# Designing a minibinder against a Microcystis vWA-MoxR associated protein

The target is the vWA-MoxR associated protein middle region 9 domain-containing protein from Microcystis.

Target sequence: MGDRKSKSKKPSDLNESDFLGIVMQLVIKVDNKGLSDIQKILVNGFRQDLTYDEIAEKNYLNSENLRKEANKKLFPLISKALTEAMKTPIKVQKTNFITLIEHWNAIDNKGISVENSFVKSKTKIDI

Starting binder sequence: SLTEKEVREFMAEFAKSFREAMGEELRRGKEEGEDVEWVYESGRQFFDALWELMEKALEEAKANQ

Folding the sequences together gives this model.
């Protein structure tokens, strides 16, 4: 569960940094190093619906290197984090990244316990 | 703790929101020539897992009434 300390001002400005924070909280549970600086740039760019070329141009980076970083490191890391959080194999790529994180966060914010997922795997109920 | 009504309303809003977002992703993928089958299957697996959690929350809400 996230914390609820800084109810600062208008949510529109905080939505982007809240998104990065959500991804960081999710990732730290499976990798104590969290997100690298390049990975944070990618997450922020994807939240803005930018292409790899646009992210590369804004940040003076190489588009192909960003694509490799996302596909070889970032998305596998987020996939691992969601898989652990939901106890179900989840594959994350650029096309579904925003949707999956936003909806996972909505469940978490509602107080529907993901930690009870260990208990939810009691198949006796489903039989 | 959540009431049964609160959980049911959230489940309805969640399903509507997810279907709309997945529909947009699938449409965009087709326009860009991407393999949309994996997008659909991955989305379905994600939705089913979260829906199971919401069903458990619904049962807990019923038990607390």
């Amino acid at each position: 569960m996230g914390d609820r300390k800084s109810k600062s001002k208008k949510p529109s400005d905080l939505n982007e940094s809240d998104f990065l924070g959500i991804v960081m909280q999710l990732v730290i549970k499976v990798d104590n190093k969290g997100l690298s600086d390049i990975q944070k740039i990618l997450v922020n760019g994807f939240r803005q619906d930018l292409t790899y070329d646009e992210i590369a141009e804004k940040n003076y980076l190489n588009s192909e290197n960003l694509r490799k970083e996302a596909n070889k490191k970032l998305f596998p890391l987020i996939s691992k984090a969601l898989t652990e959080a939901m106890k179900t194999p989840i594959k994350v790529q650029k096309t579904n990244f925003i949707t999956l994180i936003e909806h996972w966060n909505a469940i978490d914010n509602k107080g529907i316990s993901v930690e009870n997922s260990f208990v939810k795997s009691k198949t006796k109920i489903d039989i | 703790s959540l009431t049964e009504k609160e959980v049911r309303e959230f489940m309805a809003e969640f399903a509507k929101s997810f279907r709309e977002a997945m529909g947009e992703e699938l449409r965009r993928g087709k326009e860009e020539g991407e393999d949309v089958e994996w997008v659909y299957e991955s989305g379905r697996q994600f939705f089913d897992a979260l829906w199971e959690l919401m069903e458990k929350a619904l049962e807990e809400a019923k038990a607390n009434q």

All structures and binding outcomes here are computed, not measured.

1. The binder's A21L/E25F/L53T mutant will presumably bind far more weakly than the start. Originally, A21 and E25 in helix 1 meet target T99, the latter by a hydrogen bond, while L53 in helix 2 touches target V114 and S117. The mutant cannot be placed reliably, so the cause is unclear.

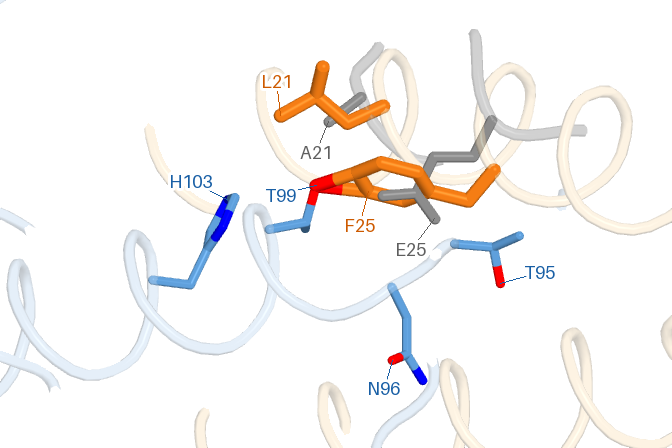
Binder E25F and A21L near target T95, N96, T99 and H103, with old side chains gray, new ones orange and target residues blue. Only one of the repeated predictions is pictured each time, with dashes for its possible hydrogen bonds; only those that persist from model to model count as bonds in the text.

2. For F10L/S17Q/F18Y, all in helix 1, the binding prediction is strongly unfavorable. In the start, F10 rests against target I107 and I112, while S17 and F18 hydrogen-bond to target H103. Reshaping these side chains may spoil the fit, but no dependable model of the complex shows how.

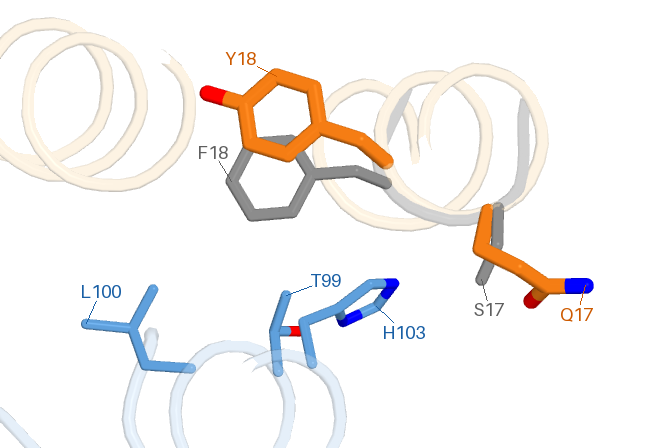
Binder S17Q and F18Y, overlaid on the earlier pose, near target T99, L100 and H103.

3. It would seem that Q45R leaves predicted affinity much higher. The helix 2 glutamine only grazes target T88 and P89. Arginine lies against P89 and hydrogen-bonds to its backbone, probably because its longer side chain reaches this loop. Binder A49 also gains contact with target M86. This becomes the best design so far.

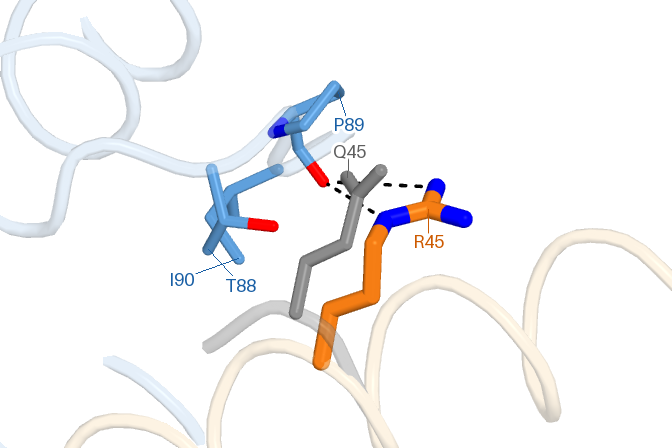
Binder Q45R beside target T88, P89 and I90.

4. Adding G29A will presumably weaken binding greatly. G29, in helix 1, has no persistent target contact, and the mutant finds no convincing placement. The contacts do not explain why one methyl group costs so much.

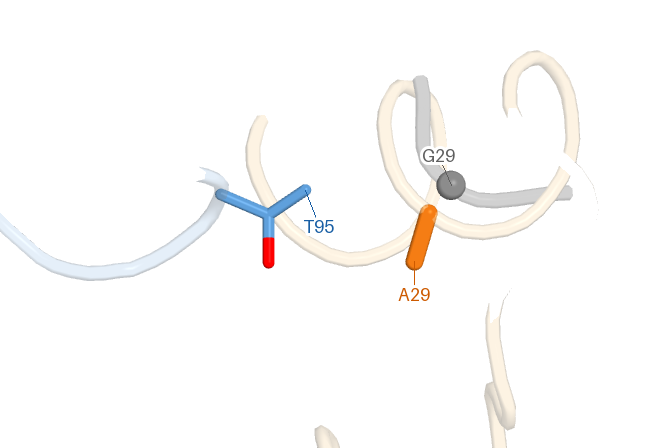
Binder G29A, overlaid on the earlier pose, near target T95.

5. The computed verdict on F14Y/F46L/A49K is strongly unfavorable. Y14 adds a hydrogen bond to the target H103 backbone, and K49 reaches target T88. However, L46 in helix 2 loses the phenylalanine's contacts with target H103 and W104, and the binder shifts. Losing aromatic packing may outweigh the gains, though no substitution is isolated.

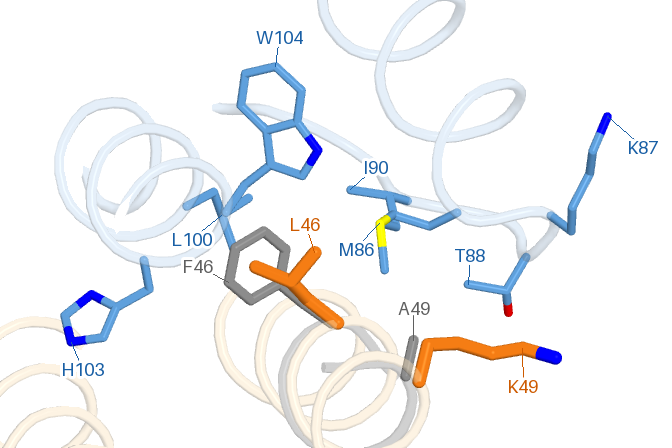
Binder F46L and A49K among target M86, T88, I90, L100, H103 and W104.

6. E25T seems to leave predicted affinity about where it was, and is set aside. Threonine keeps the hydrogen bond to target T99 and, as the binder shifts, trades a salt bridge with target K9 for a hydrogen bond to the target T95 backbone. Gain and loss plausibly cancel.

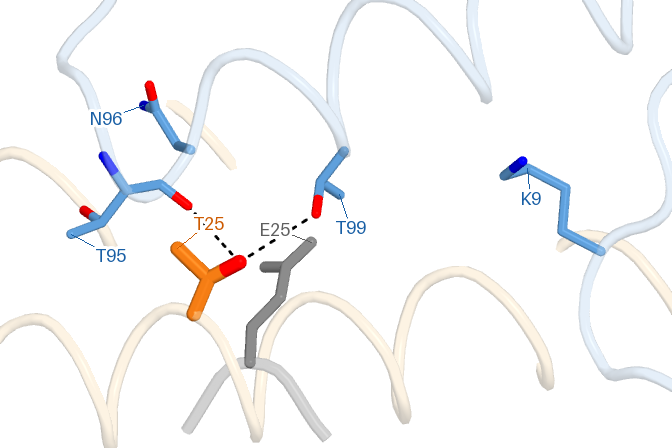
Binder E25T with target K9, T95, N96 and T99.

7. The F14Y/R45Y/F46I mutant is expected to bind far more weakly than the best design so far. It replaces both the arginine that grips target P89 and the ring seated among target M86, I90, L100, H103 and W104. Either could matter, but the new contacts cannot be modelled reliably.

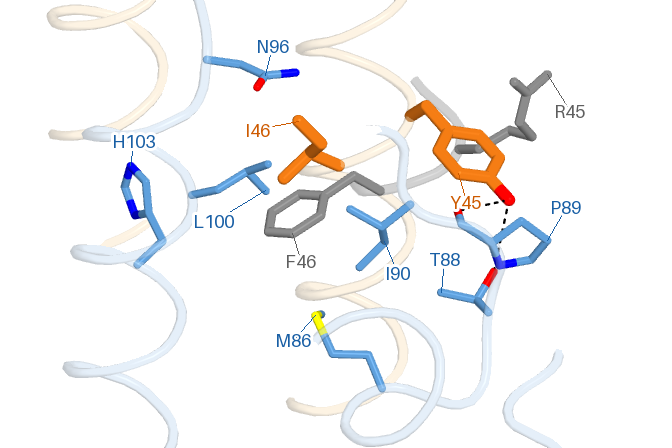
Binder F46I and R45Y near target M86, P89, I90, L100 and H103.

8. For E25T/G29A/W38E, the binding prediction is favorable, and all three are carried forward. T25 again hydrogen-bonds to the target T95 backbone, and A29 now touches T95. In helix 2, E38 keeps tryptophan's contact with target K91 but gives up Q93 and N96. Binder E32 gains a salt bridge to target K94, and binder E34 settles against target Q93 and T95. Since E25T alone is neutral and G29A alone very harmful, context matters: perhaps removing the bulky tryptophan lets this end of the binder fit the target loop.

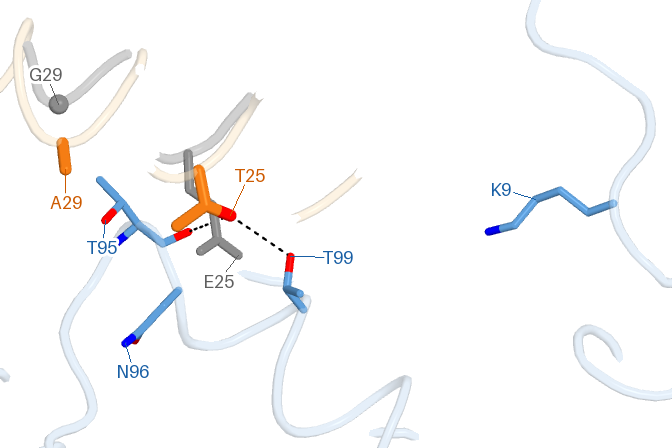
Binder E25T and G29A with target K9, T95, N96 and T99.

9. T25H/E34T/E38Y appears to leave predicted affinity much lower. H25 and Y38 both form hydrogen bonds, but T34, in the binder's connecting loop, loses glutamate's bonds to target K94 and T95. The binder shifts, breaking its E32 salt bridge and R45 hydrogen bond. Threonine may be too short to secure this loop.

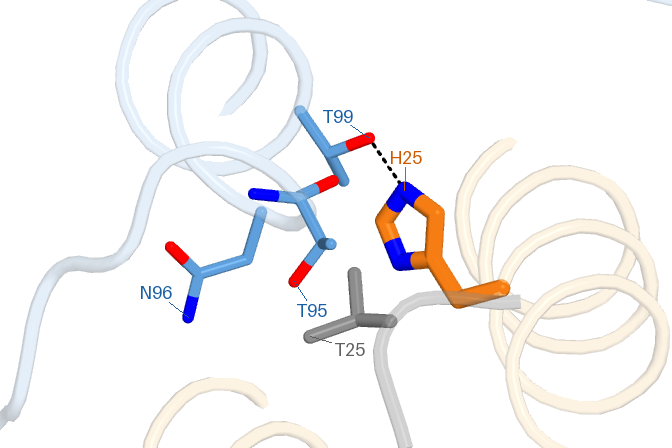
Binder T25H beside target T95, N96 and T99.

10. The F10I/L53I/M54L mutant will presumably bind on par with the best design so far, which stays in place. I10 retains target K110 and I112 while losing A106 and I107. In helix 2, I53 and L54 still meet target V114 and I107, respectively. These hydrophobic exchanges apparently preserve enough packing.

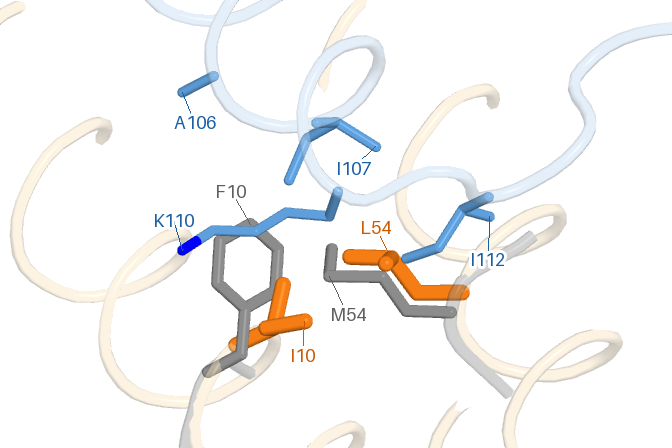
Binder F10I and M54L with target A106, I107, K110 and I112.

11. The computed call on L2K/F10V/A21L is unfavorable. Near the binder's N-terminus, K2 swaps packing against target K110 for a hydrogen bond to its backbone. V10 keeps only K110 of phenylalanine's partners, and L21 leaves target T99 for P11 and H103. Valine may be too small, although the other substitutions could contribute.

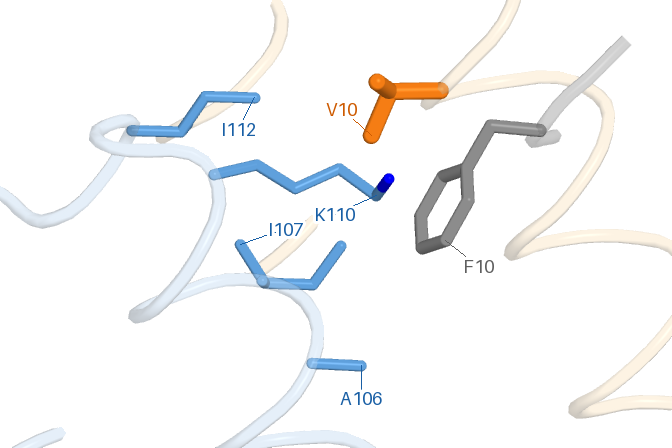
Binder F10V with target A106, I107, K110 and I112.

12. It would seem that F14D/E32L/L53E leaves predicted affinity far lower. D14 gives up the ring's packing against target H103 and I107, L32 cannot form the salt bridge to target K94, and E53 merely brushes target I112 and V114. The likely problem is mismatched chemistry: charges face hydrophobic surfaces while a complementary charge disappears.

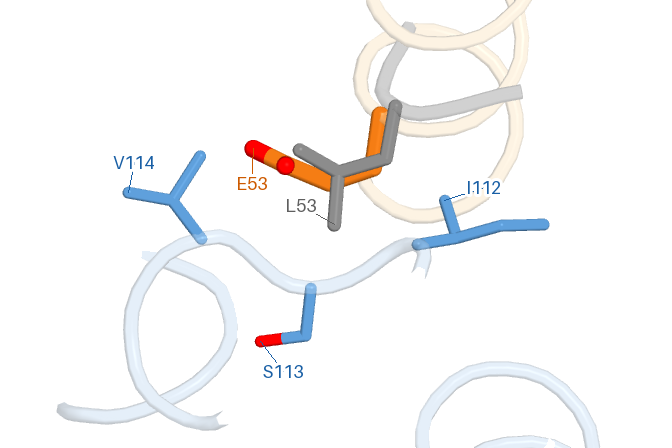
Binder L53E near target I112, S113 and V114.

13. The F18T mutant will presumably bind far more weakly. F18 covers target T99, L100 and H103, whereas threonine scarcely reaches H103. The binder shifts and, despite new contacts elsewhere, loses the links from T25 to target T95 and from E32 to target K94. This single substitution suggests that the large ring positions the wider interface.

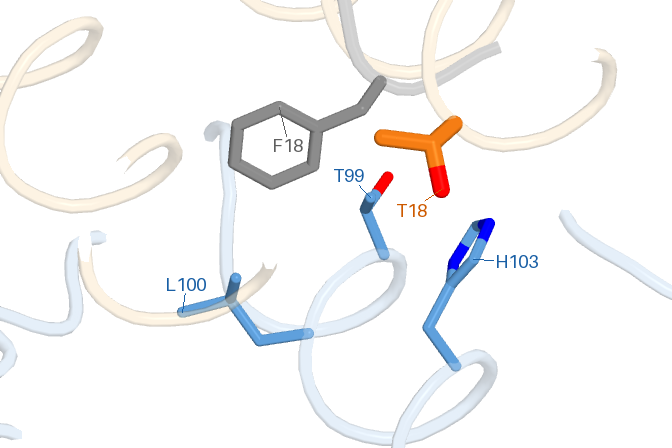
Binder F18T with target T99, L100 and H103.

14. For F14A/E32D/D35F, the binding prediction is strongly unfavorable. The substitutions remove the ring facing target H103 and I107, shorten the acid paired with target K94, and put an aromatic group in the binder loop near target Q93. No trustworthy bound arrangement emerges, so their separate effects are unknown.

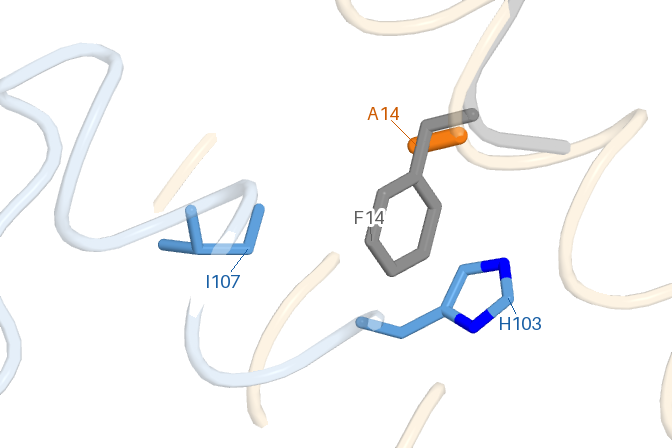
Binder F14A, overlaid on the earlier pose, near target H103 and I107.

15. E38N/D48E/L50A seems to leave predicted affinity higher, and all three helix 2 substitutions are kept. Where E38 simply rests against target K91, N38 hydrogen-bonds to the K91 backbone and to target Q93. An amide both donates and accepts hydrogen bonds, which may suit this loop. Position 48 makes no lasting contact either way, and A50 largely loses leucine's packing against target M86 and I107. The polar gains may outweigh that loss, but credit belongs to the combination.

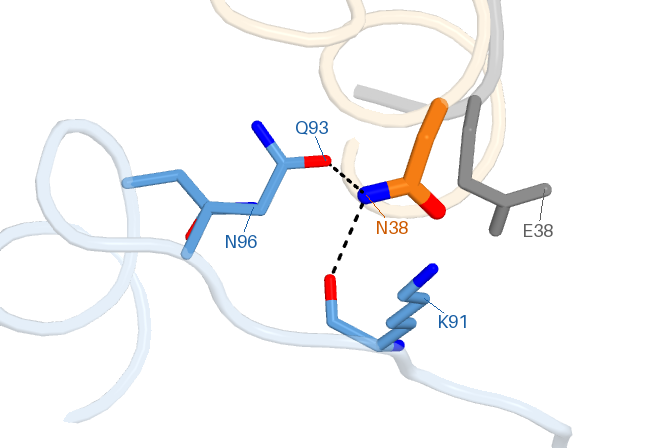
Binder E38N with target K91, Q93 and N96.

16. The S17Y mutant is expected to bind about as well as the best design so far, and is not kept. Tyrosine exchanges serine's hydrogen bond to target H103 for packing against target K10, while binder F18 also loses its backbone hydrogen bond with H103. With other contacts gained and lost, the trade appears even.

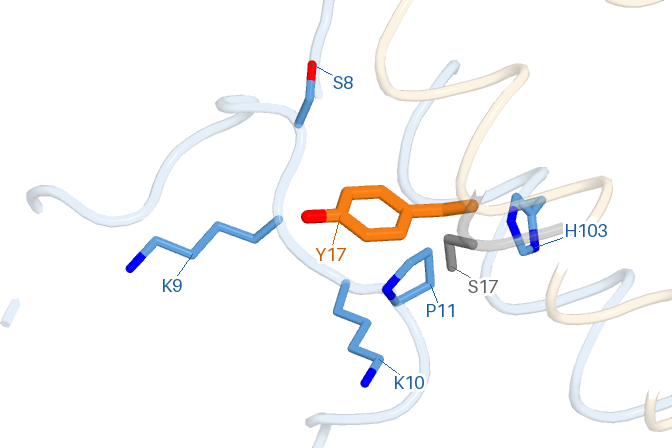
Binder S17Y near target K9, K10, P11 and H103.

The best design overall is mutant 15, predicted to bind far better than the start, with a confidently modelled interface. Relative to the start, it carries E25T, G29A, W38N, Q45R, D48E and L50A.

Final binder sequence: SLTEKEVREFMAEFAKSFREAMGETLRRAKEEGEDVENVYESGRRFFEAAWELMEKALEEAKANQ

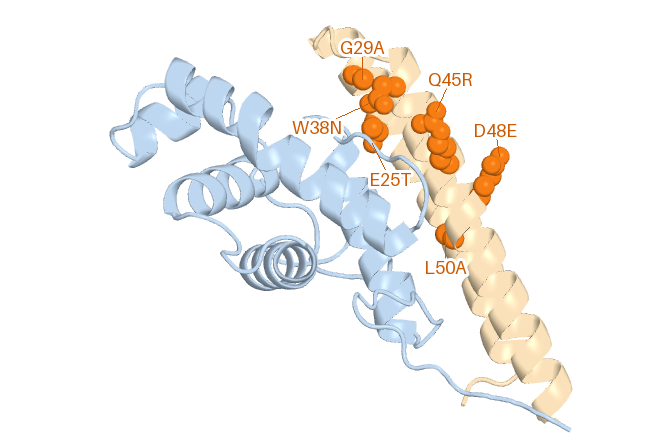
The final complex, with the target pale blue, the binder pale orange and side chains that differ from the start as orange spheres.

The predictions favor an aromatic center, with binder F14, F18 and F46 gathered around target H103 and its hydrophobic neighbors. The evidence is cleanest for F18, since the others change only in combinations. Along the target loop from P89 to T95, they favor polar side chains of suitable reach: arginine at binder position 45, asparagine at 38 and glutamates at 32 and 34, with threonine at 25 an acceptable partner for target T95 and T99.

Binder positions 10, 53 and 54 tolerate sizable aliphatic residues, and 17 accepts serine or tyrosine. The predictions argue against designs that shrink the central rings, put acids at 14 and 53, or remove the polar links to the target loop. Alanine at 29 is favored only alongside the substitutions at 25 and 38, so those positions are best chosen together.